# Shaping a minibinder against a YigZ family protein

Our target was a YigZ family protein from Cellvibrionaceae. The site was a patch of strands and loops, where charged side chains surrounded a stretch of aromatic residues and glycines.

Here is the target sequence: MSTYQTIAAPSQFHYEEKRSEFIAFIFPVTNREAALEHLDTLKMKYPDARHYCWAYLIGNPQQPLTAAFNDDGEPSGTAGKPMLHVLTQRGAGDCCAVVVRYFGGIKLGAGGLVRAYGQAVSKALDEAQWVDVVPMQRIIVIAPYEDEPHIRHFLSLYQGTIIEQNYSDTVSLTIELASSSAATFSKEVVQKTAGRAHCKKP

And here is the 82-residue minibinder we started from: MSDLRLTIDLPEIQRALREVDYEALTEPEDLYMAVEDILSDALEAVGLEDADRATIRRVYVQIKSIVFRRAYAANRAARRRQ

Predicted complex (target, then binder):
């Protein structure tokens, strides 16, 4: 899995189009339940809003673990879908966007809505502090005691950490490292130890 | 023009509320569009597009309450006739 970006902290932007208000909120989230909790909080904070449209993208925007959207009574495809599209195009993983909308008295039409929802999210992302997410993976390495220095050497090269150590008739190390490095690390450890080491999932 | 104020009682709003085909409002999208149409058309007709935002929000909620209630009642009645 490749490195991708998310935001360090919630961001928001108050976008206005033809007197309609689109208050965009972007939250870092790692699952659907967290996204829906933010939505519920915003419904309590803004109880008389016209719509609470949302989208989330979890994982790498190029290959999401999950993604969803909701138009919350706006015309189909005019709110949640543009919002998800902006998250995707801006490369925002592990994010949910919520737009709280108040009608301003002037109709925007479907094209206007698509633009307004997209712009509100895009501008909120412009205000955000972006950070890298490095997907991590755990591996159990089992090897003879004589091979432990080789394992620790490769662990250092791949900036991995030891989570658990067990010493019996063999060394068993549970390690954590970047997912993009896991296959290569495993191959090199097995090769360097002439097949004496074994790598498996926890 | 005299002191026109945006209220639920504006003749333009009351007329629009009477003219809605409530049986046709079966999906959330249709309901919200009807509410928007009623308010925006009335504001344009009487020249109150610049009305105070808090007032627009309040009247919007009032129109929504009426439209949703009437549409629900009309659709219940229509289903009984089928």
């Amino acid at each position: 899995m490749s490195t991708y970006q998310t935001i360090a902290a919630p961001s928001q932007f108050h976008y206005e189009e033809k007197r309609s208000e689109f208050i965009a909120f972007i939250f870092p989230v790692t699952n659907r339940e967290a996204a829906l909790e933010h939505l519920d909080t915003l419904k309590m904070k803004y109880p008389d809003a016209r719509h609470y449209c949302w989208a989330y993208l979890i994982g790498n925007p190029q290959q999401p673990l999950t993604a969803a959207f909701n138009d919350d009574g706006e015309p189909s495809g005019t709110a949640g879908k543009p919002m998800l599209h902006v998250l995707t195009q801006r490369g925002a993983g592990d994010c949910c966007a919520v737009v709280v909308r108040y009608f301003g008295g002037i109709k925007l039409g479907a094209g206007g809505l698509v633009r307004a929802y997209g712009q509100a999210v895009s501008k909120a992302l412009d205000e955000a502090q972006w950070v890298d997410v490095v997907p991590m993976q755990r591996i159990i390495v089992i090897a003879p005691y004589e091979d432990e220095p080789h394992i620790r050497h490769f662990l250092s090269l791949y900036q991995g950490t030891i989570i658990e150590q067990n010493y019996s008739d063999t060394v068993s190390l549970t390690i954590e490292l970047a997912s993009s490095s896991a296959a290569t690390f495993s191959k090199e450890v097995v090769q360097k130890t002439a097949g004496r080491a074994h790598c498996k999932k926890p | 023009m005299s002191d026109l104020r945006l209220t639920i009682d504006l003749p333009e709003i009351q007329r629009a509320l009477r003219e809605v085909d409530y049986e046709a409002l079966t999906e959330p999208e249709d309901l919200y569009m009807a509410v928007e149409d009623i308010l925006s058309d009335a504001l344009e007709a009487v020249g109150l597009e610049d009305a105070d935002r808090a007032t627009i929000r309040r009247v919007y909620v009032q129109i929504k309450s009426i439209v949703f209630r009437r549409a629900y009642a009309a659709n219940r009645a229509a289903r009984r006739r089928q």

The binder met this site with its second and third helices and the loop between them. Helix 2 lay against target residues including R50, G73, F103 and K107. The loop's backbone hydrogen-bonded to the target's R19, and helix 3 reached the target's E16, E21, R50 and Y102 through G104.

A script chose the substitutions, applying each set to the current lead, meaning the best design so far. Every structure and outcome here was predicted rather than measured, so treat the effects on binding as plausible guesses.

## 1. Y32Q/E49R

We began with Y32Q/E49R. In helix 2, the binder's Y32 had rested against the target's R50, H51 and G73, while E49, in the loop, had hydrogen-bonded through its backbone to the target's R19.

This candidate scored below the starting design, which remained the current lead. Its placement on the target was too uncertain to read contacts from. Glutamine may have been a poor stand-in for a broad aromatic ring, though an arginine near the target's R19 could also have been unfavorable.

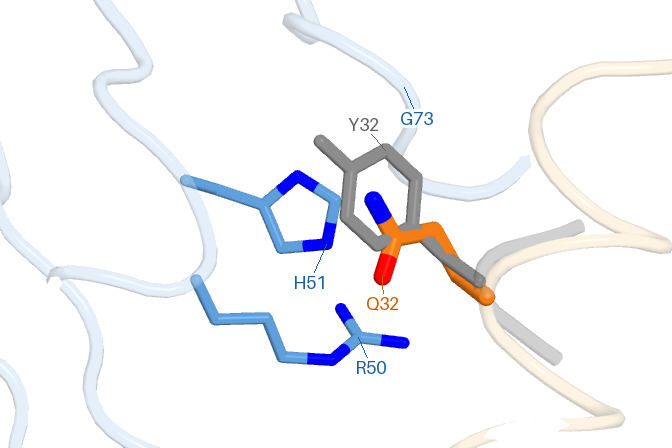
The binder's Y32Q is shown with the old side chain in gray, the new one in orange, and target residues R50, H51 and G73 in blue. In every panel, a dashed line is a polar contact in that particular model; the description keeps to bonds found in a majority of the models.

## 2. E36K/L43A

Next came two substitutions in helix 2. The binder's E36 had formed salt bridges with the target's R50 and R101 and touched F103, while sitting near the like charge of E74. The binder's L43 had leaned on the target's G105.

The pair was far inferior by the score, and no reliable pose emerged. A lysine facing arginines would plausibly turn attraction into repulsion, but alanine also removed packing surface, so we could not divide the blame.

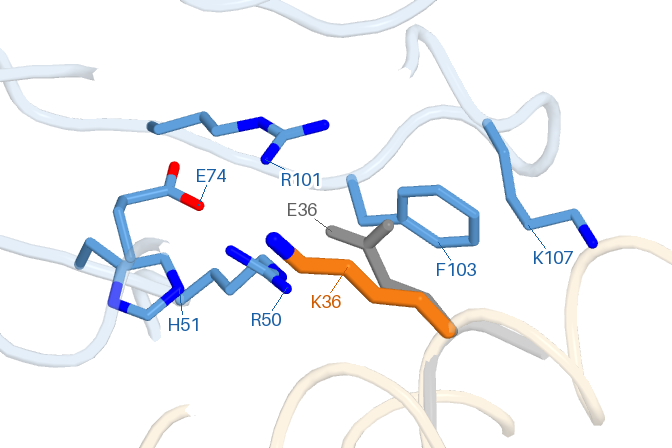
E36K is laid onto the earlier design's pose, beside target residues R50, H51, E74, R101, F103 and K107.

## 3. R53L

What about R53L, in helix 3? The binder's arginine had mixed surroundings on the target: a salt bridge with E16, packing against E21, and the positive R19 close by.

The candidate scored about level with the current lead and was not kept. The leucine settled against the target's R19. Perhaps that contact, with relief from repulsion, made up for the lost salt bridge.

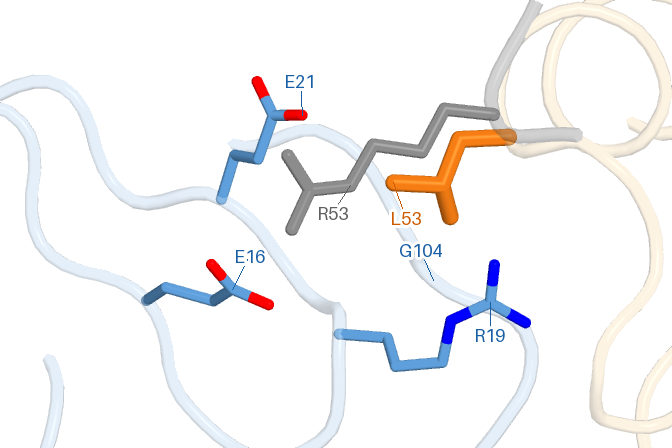
R53L appears with target residues E16, R19, E21 and G104.

## 4. P28K/E29S

This candidate changed the beginning of helix 2. The binder's P28 had only grazed the target's G73, while E29 had packed against the target's P75 and hydrogen-bonded to the backbone of S76.

P28K/E29S was superior by the score and became the current lead. The new K28 lay along the target's D72 and G73, forming a salt bridge with D72. The binder's S29 merely brushed the target's G73, E74 and P75, and its E36 stopped packing against R50. Adding a positive charge and removing a negative one probably suited this acidic target loop, though neither substitution was tested alone.

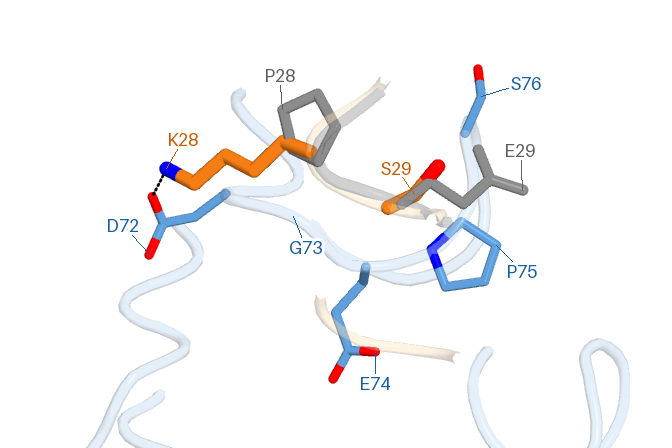
P28K and E29S are drawn beside target residues D72, G73, E74, P75 and S76.

## 5. D37N

With K28 and S29 carried forward, we came to D37N. The binder's D37, in helix 2, had made a salt bridge with the target's K107.

Predicted affinity was essentially unchanged, so the current lead stayed. Asparagine hydrogen-bonded to the same lysine, suggesting that a neutral polar partner could serve about as well as a charged one.

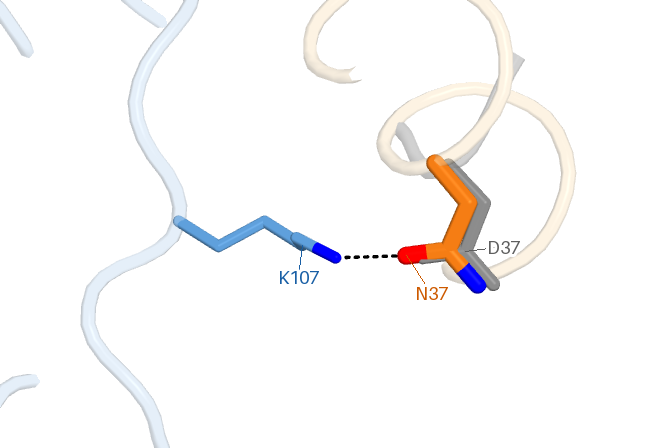
D37N is shown with the target's K107.

## 6. Y32E/I56R

Here each contacting helix took a substitution. The binder's Y32 had lain against the target's R50, H51 and G73, and I56, in helix 3, had covered the target's G104.

This candidate scored far below the current lead and could not be placed with confidence. Glycine exposes backbone that a nonpolar side chain can sit closely against, and a long, charged arginine may have fitted badly there. Losing the tyrosine ring may have mattered as well.

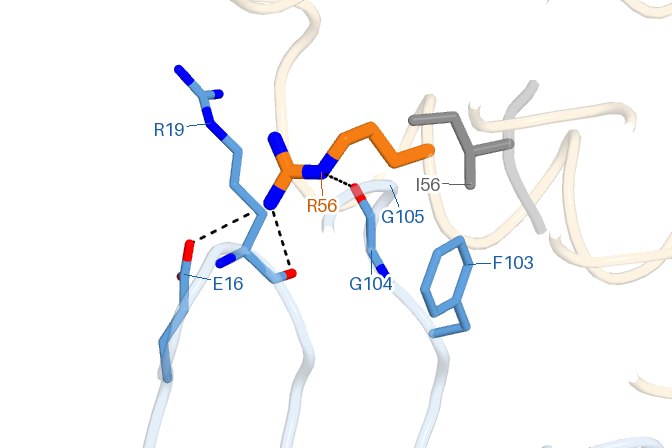
I56R appears among target residues E16, R19, F103, G104 and G105.

## 7. E36T/D37Y

Now consider neighboring acids in helix 2, replaced by threonine and tyrosine. The binder's E36 had paired with the target's R101 and touched F103, still near E74, while D37 had paired with the target's K107.

Together, the substitutions were expected to reduce affinity greatly, and the predicted pose was unreliable. Since asparagine had been tolerated at 37, losing that charge alone seemed an unlikely cause. The missing glutamate at 36, the bulk of tyrosine, or both were better suspects.

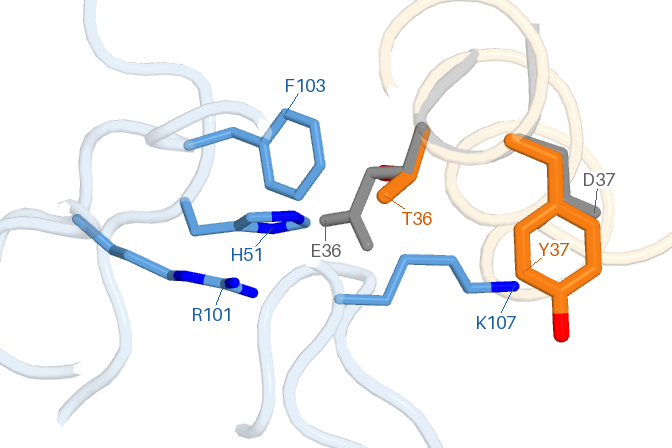
E36T/D37Y is laid onto the earlier design's pose, with target residues H51, R101, F103 and K107.

## 8. S40P/I56T

The binder's S40, in the middle of helix 2, had touched the target's F103, and I56 had sat against the target's G104. They became proline and threonine.

By the score, the result was far inferior, with no trustworthy arrangement to inspect. Proline lacks the backbone hydrogen a helix needs and may have distorted helix 2. Threonine, meanwhile, offered less nonpolar surface than isoleucine, so either could have contributed.

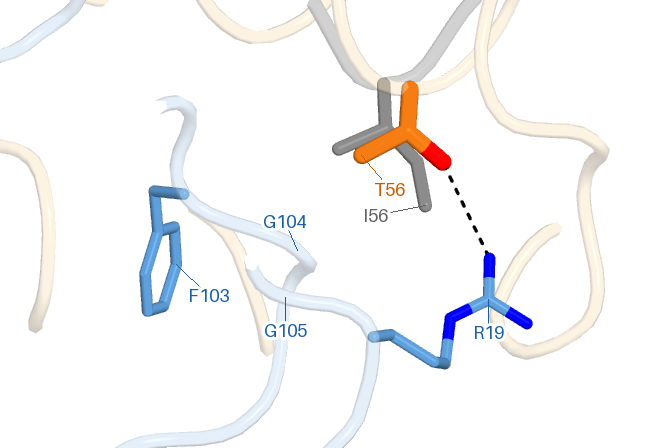
I56T is drawn with target residues R19, F103, G104 and G105.

## 9. K28R/Y60L

This candidate combined K28R with Y60L. The binder's K28 had formed its salt bridge with the target's D72 and touched G73. In helix 3, Y60 had packed against the target's R50 and F103.

It scored below the current lead, and its position on the target was uncertain. Arginine preserved the charge, so it was tempting to blame the lost aromatic ring, but the pairing left that unproven.

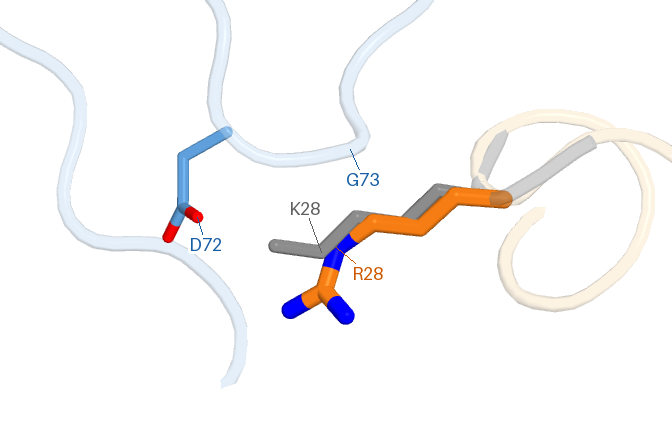
K28R is shown beside the target's D72 and G73.

## 10. K28R/E49W

K28R then returned alongside E49W. As before, the binder's lysine had engaged the target's D72 and G73, and the backbone of E49 had bonded to the target's R19.

This pair was expected to reduce affinity. Yet R28 kept the salt bridge and the contact with G73, W49 kept the backbone bond, and the binder's S40 gained a hydrogen bond to the backbone of the target's G105. The contacts did not explain the decline.

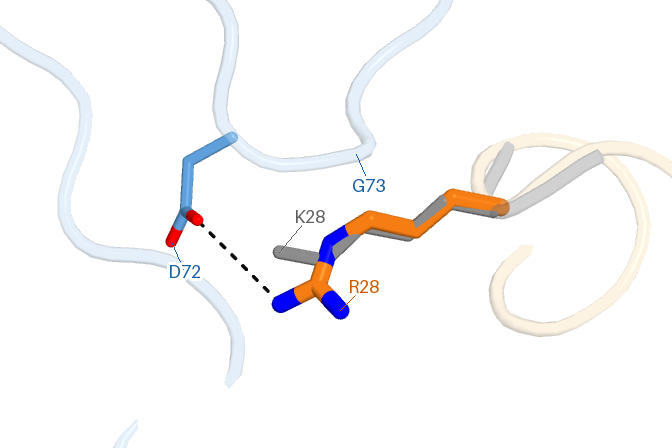
This candidate's K28R appears with target residues D72 and G73.

## 11. S40E

Back in helix 2, S40E replaced the binder's small serine, which had rested on the target's F103.

The candidate was inferior by the score. Glutamate instead touched the target's G105, I106 and K107 and hydrogen-bonded to the backbone of K107, while the binder's E36 also gained contact with that lysine. Leaving F103, or fitting a larger charged group into a close space, presumably cost more than the new contacts returned.

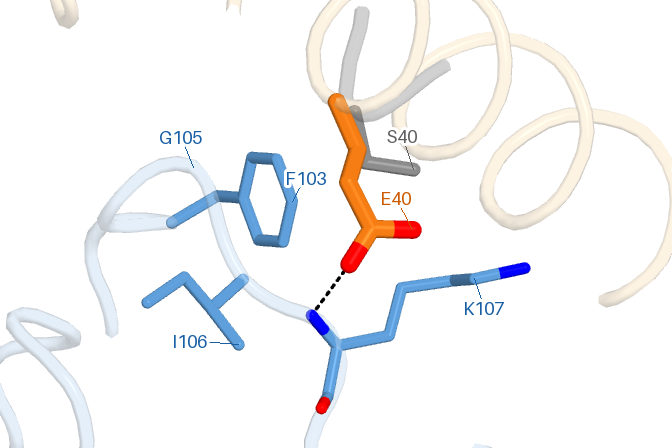
S40E is drawn among target residues F103, G105, I106 and K107.

## 12. S40A/K64A

Here two binder residues became alanine. S40 had contacted the target's F103, whereas K64, in helix 3, had no consistent partner on the target.

S40A/K64A scored far above the current lead and took its place. A40 nestled against the target's F103 and K107, and A64 lightly brushed the target's R50. A small, nonpolar, helix-friendly residue at 40 would fit what we saw with proline and glutamate. Removing a positive charge near R50 might also have helped, so the credit belonged to the pair.

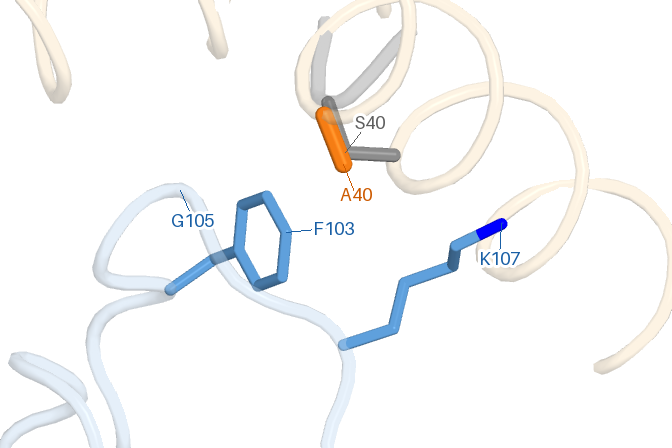
S40A appears with target residues F103, G105 and K107.

## 13. V61N

With both alanines carried forward, the next substitution was V61N in helix 3. The binder's valine had made only glancing contact with the target's D48 and R50.

This change was expected to enhance affinity, and the candidate became the current lead. N61 hydrogen-bonded to the backbone of the target's D48, packed against R50, and bonded to that arginine through both side chain and backbone. The amide apparently satisfied polar groups that valine's side chain could not.

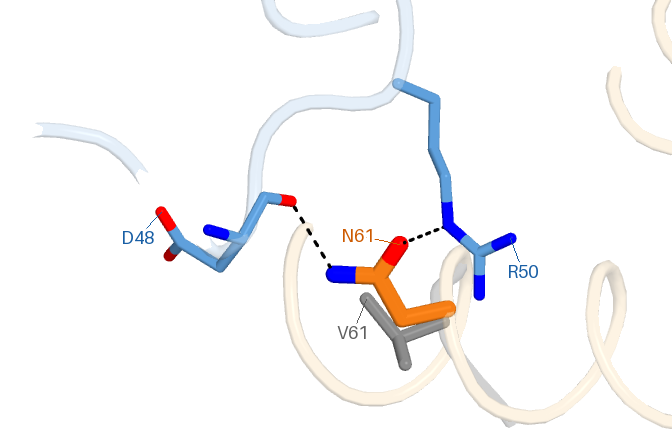
V61N is shown beside the target's D48 and R50.

## 14. D37T/L43V

On that background, helix 2 received D37T/L43V. The binder's D37 had held its salt bridge with the target's K107, and L43 had lain against the target's G105.

The candidate scored far below the current lead. T37 hydrogen-bonded to K107, but V43 scarcely reached G105. In the binder's loop, L48 took over the backbone bond to the target's R19 from E49 and packed against the target's R19 and I106.

A hydrogen bond had sufficed with asparagine at 37, so weaker packing at 43 was a plausible cause. However, both new residues branch close to the backbone, which helices tend to disfavor.

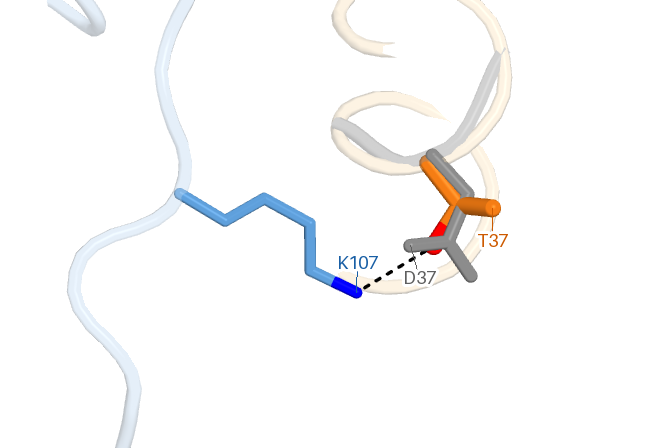
D37T is drawn with the target's K107.

## 15. N61T

What about threonine at 61? The binder's asparagine had hydrogen-bonded to the backbone of the target's D48, and had both bonded to and packed against R50.

N61T was inferior by the score, so asparagine stayed. Threonine lost those bonds and only skimmed R50, much as valine had. Polarity alone seemed insufficient, and the position probably needed the amide's reach and geometry.

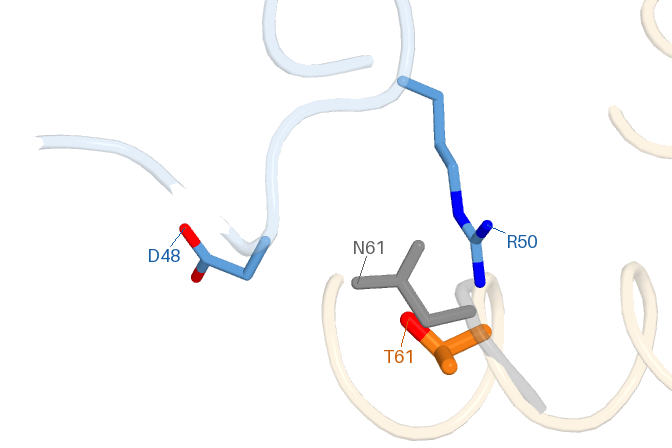
N61T appears with target residues D48 and R50.

## The resulting design and what this target wants

The best design overall was candidate 13, carrying P28K/E29S/S40A/V61N/K64A. It scored far above the start, and its interface was confidently predicted.

Here is its sequence: MSDLRLTIDLPEIQRALREVDYEALTEKSDLYMAVEDILADALEAVGLEDADRATIRRVYNQIASIVFRRAYAANRAARRRQ

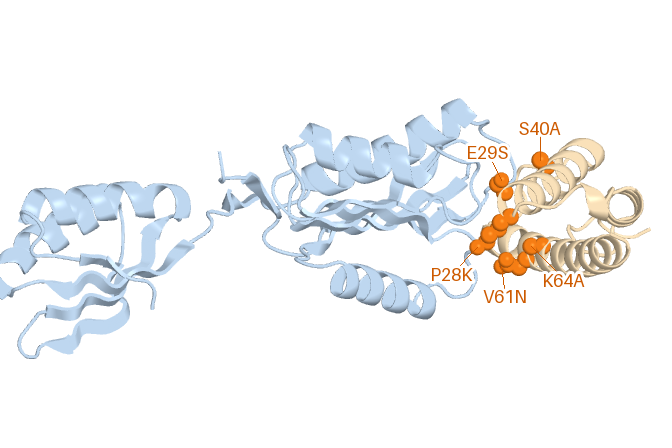
The whole final complex is shown with the target in pale blue, the binder in pale orange, and side chains that differ from the start as orange spheres.

So what did the predictions favor? At the center, they favored close nonpolar packing over the target's F103, G104 and G105, supplied by the binder's L39, A40, L43 and I56, with position 40 kept small. The binder's aromatic Y32 and Y60 lay against the target's R50. Support for these choices came from modelled contacts and paired substitutions, and L39 was never varied.

Around that center, they favored complementary charges: binder K28 with target D72, E36 with R101, and the untested R57 with E21. K28 arrived together with a neutral serine at 29, and A40 with an alanine at 64. The clearest individual gain was asparagine at 61, joining the target's D48 backbone and R50, an arginine that the binder's S65 also hydrogen-bonded to. There was some freedom too, since the binder's salt bridges at 37 and 53 could give way to asparagine and leucine, respectively.

The predictions disfavored glutamate at 40 and threonine at 61. With the caution that paired substitutions require, they also argued against removing the aromatic rings or the acid at 36, shortening L43, making 56 polar or charged, and putting proline into the middle of helix 2.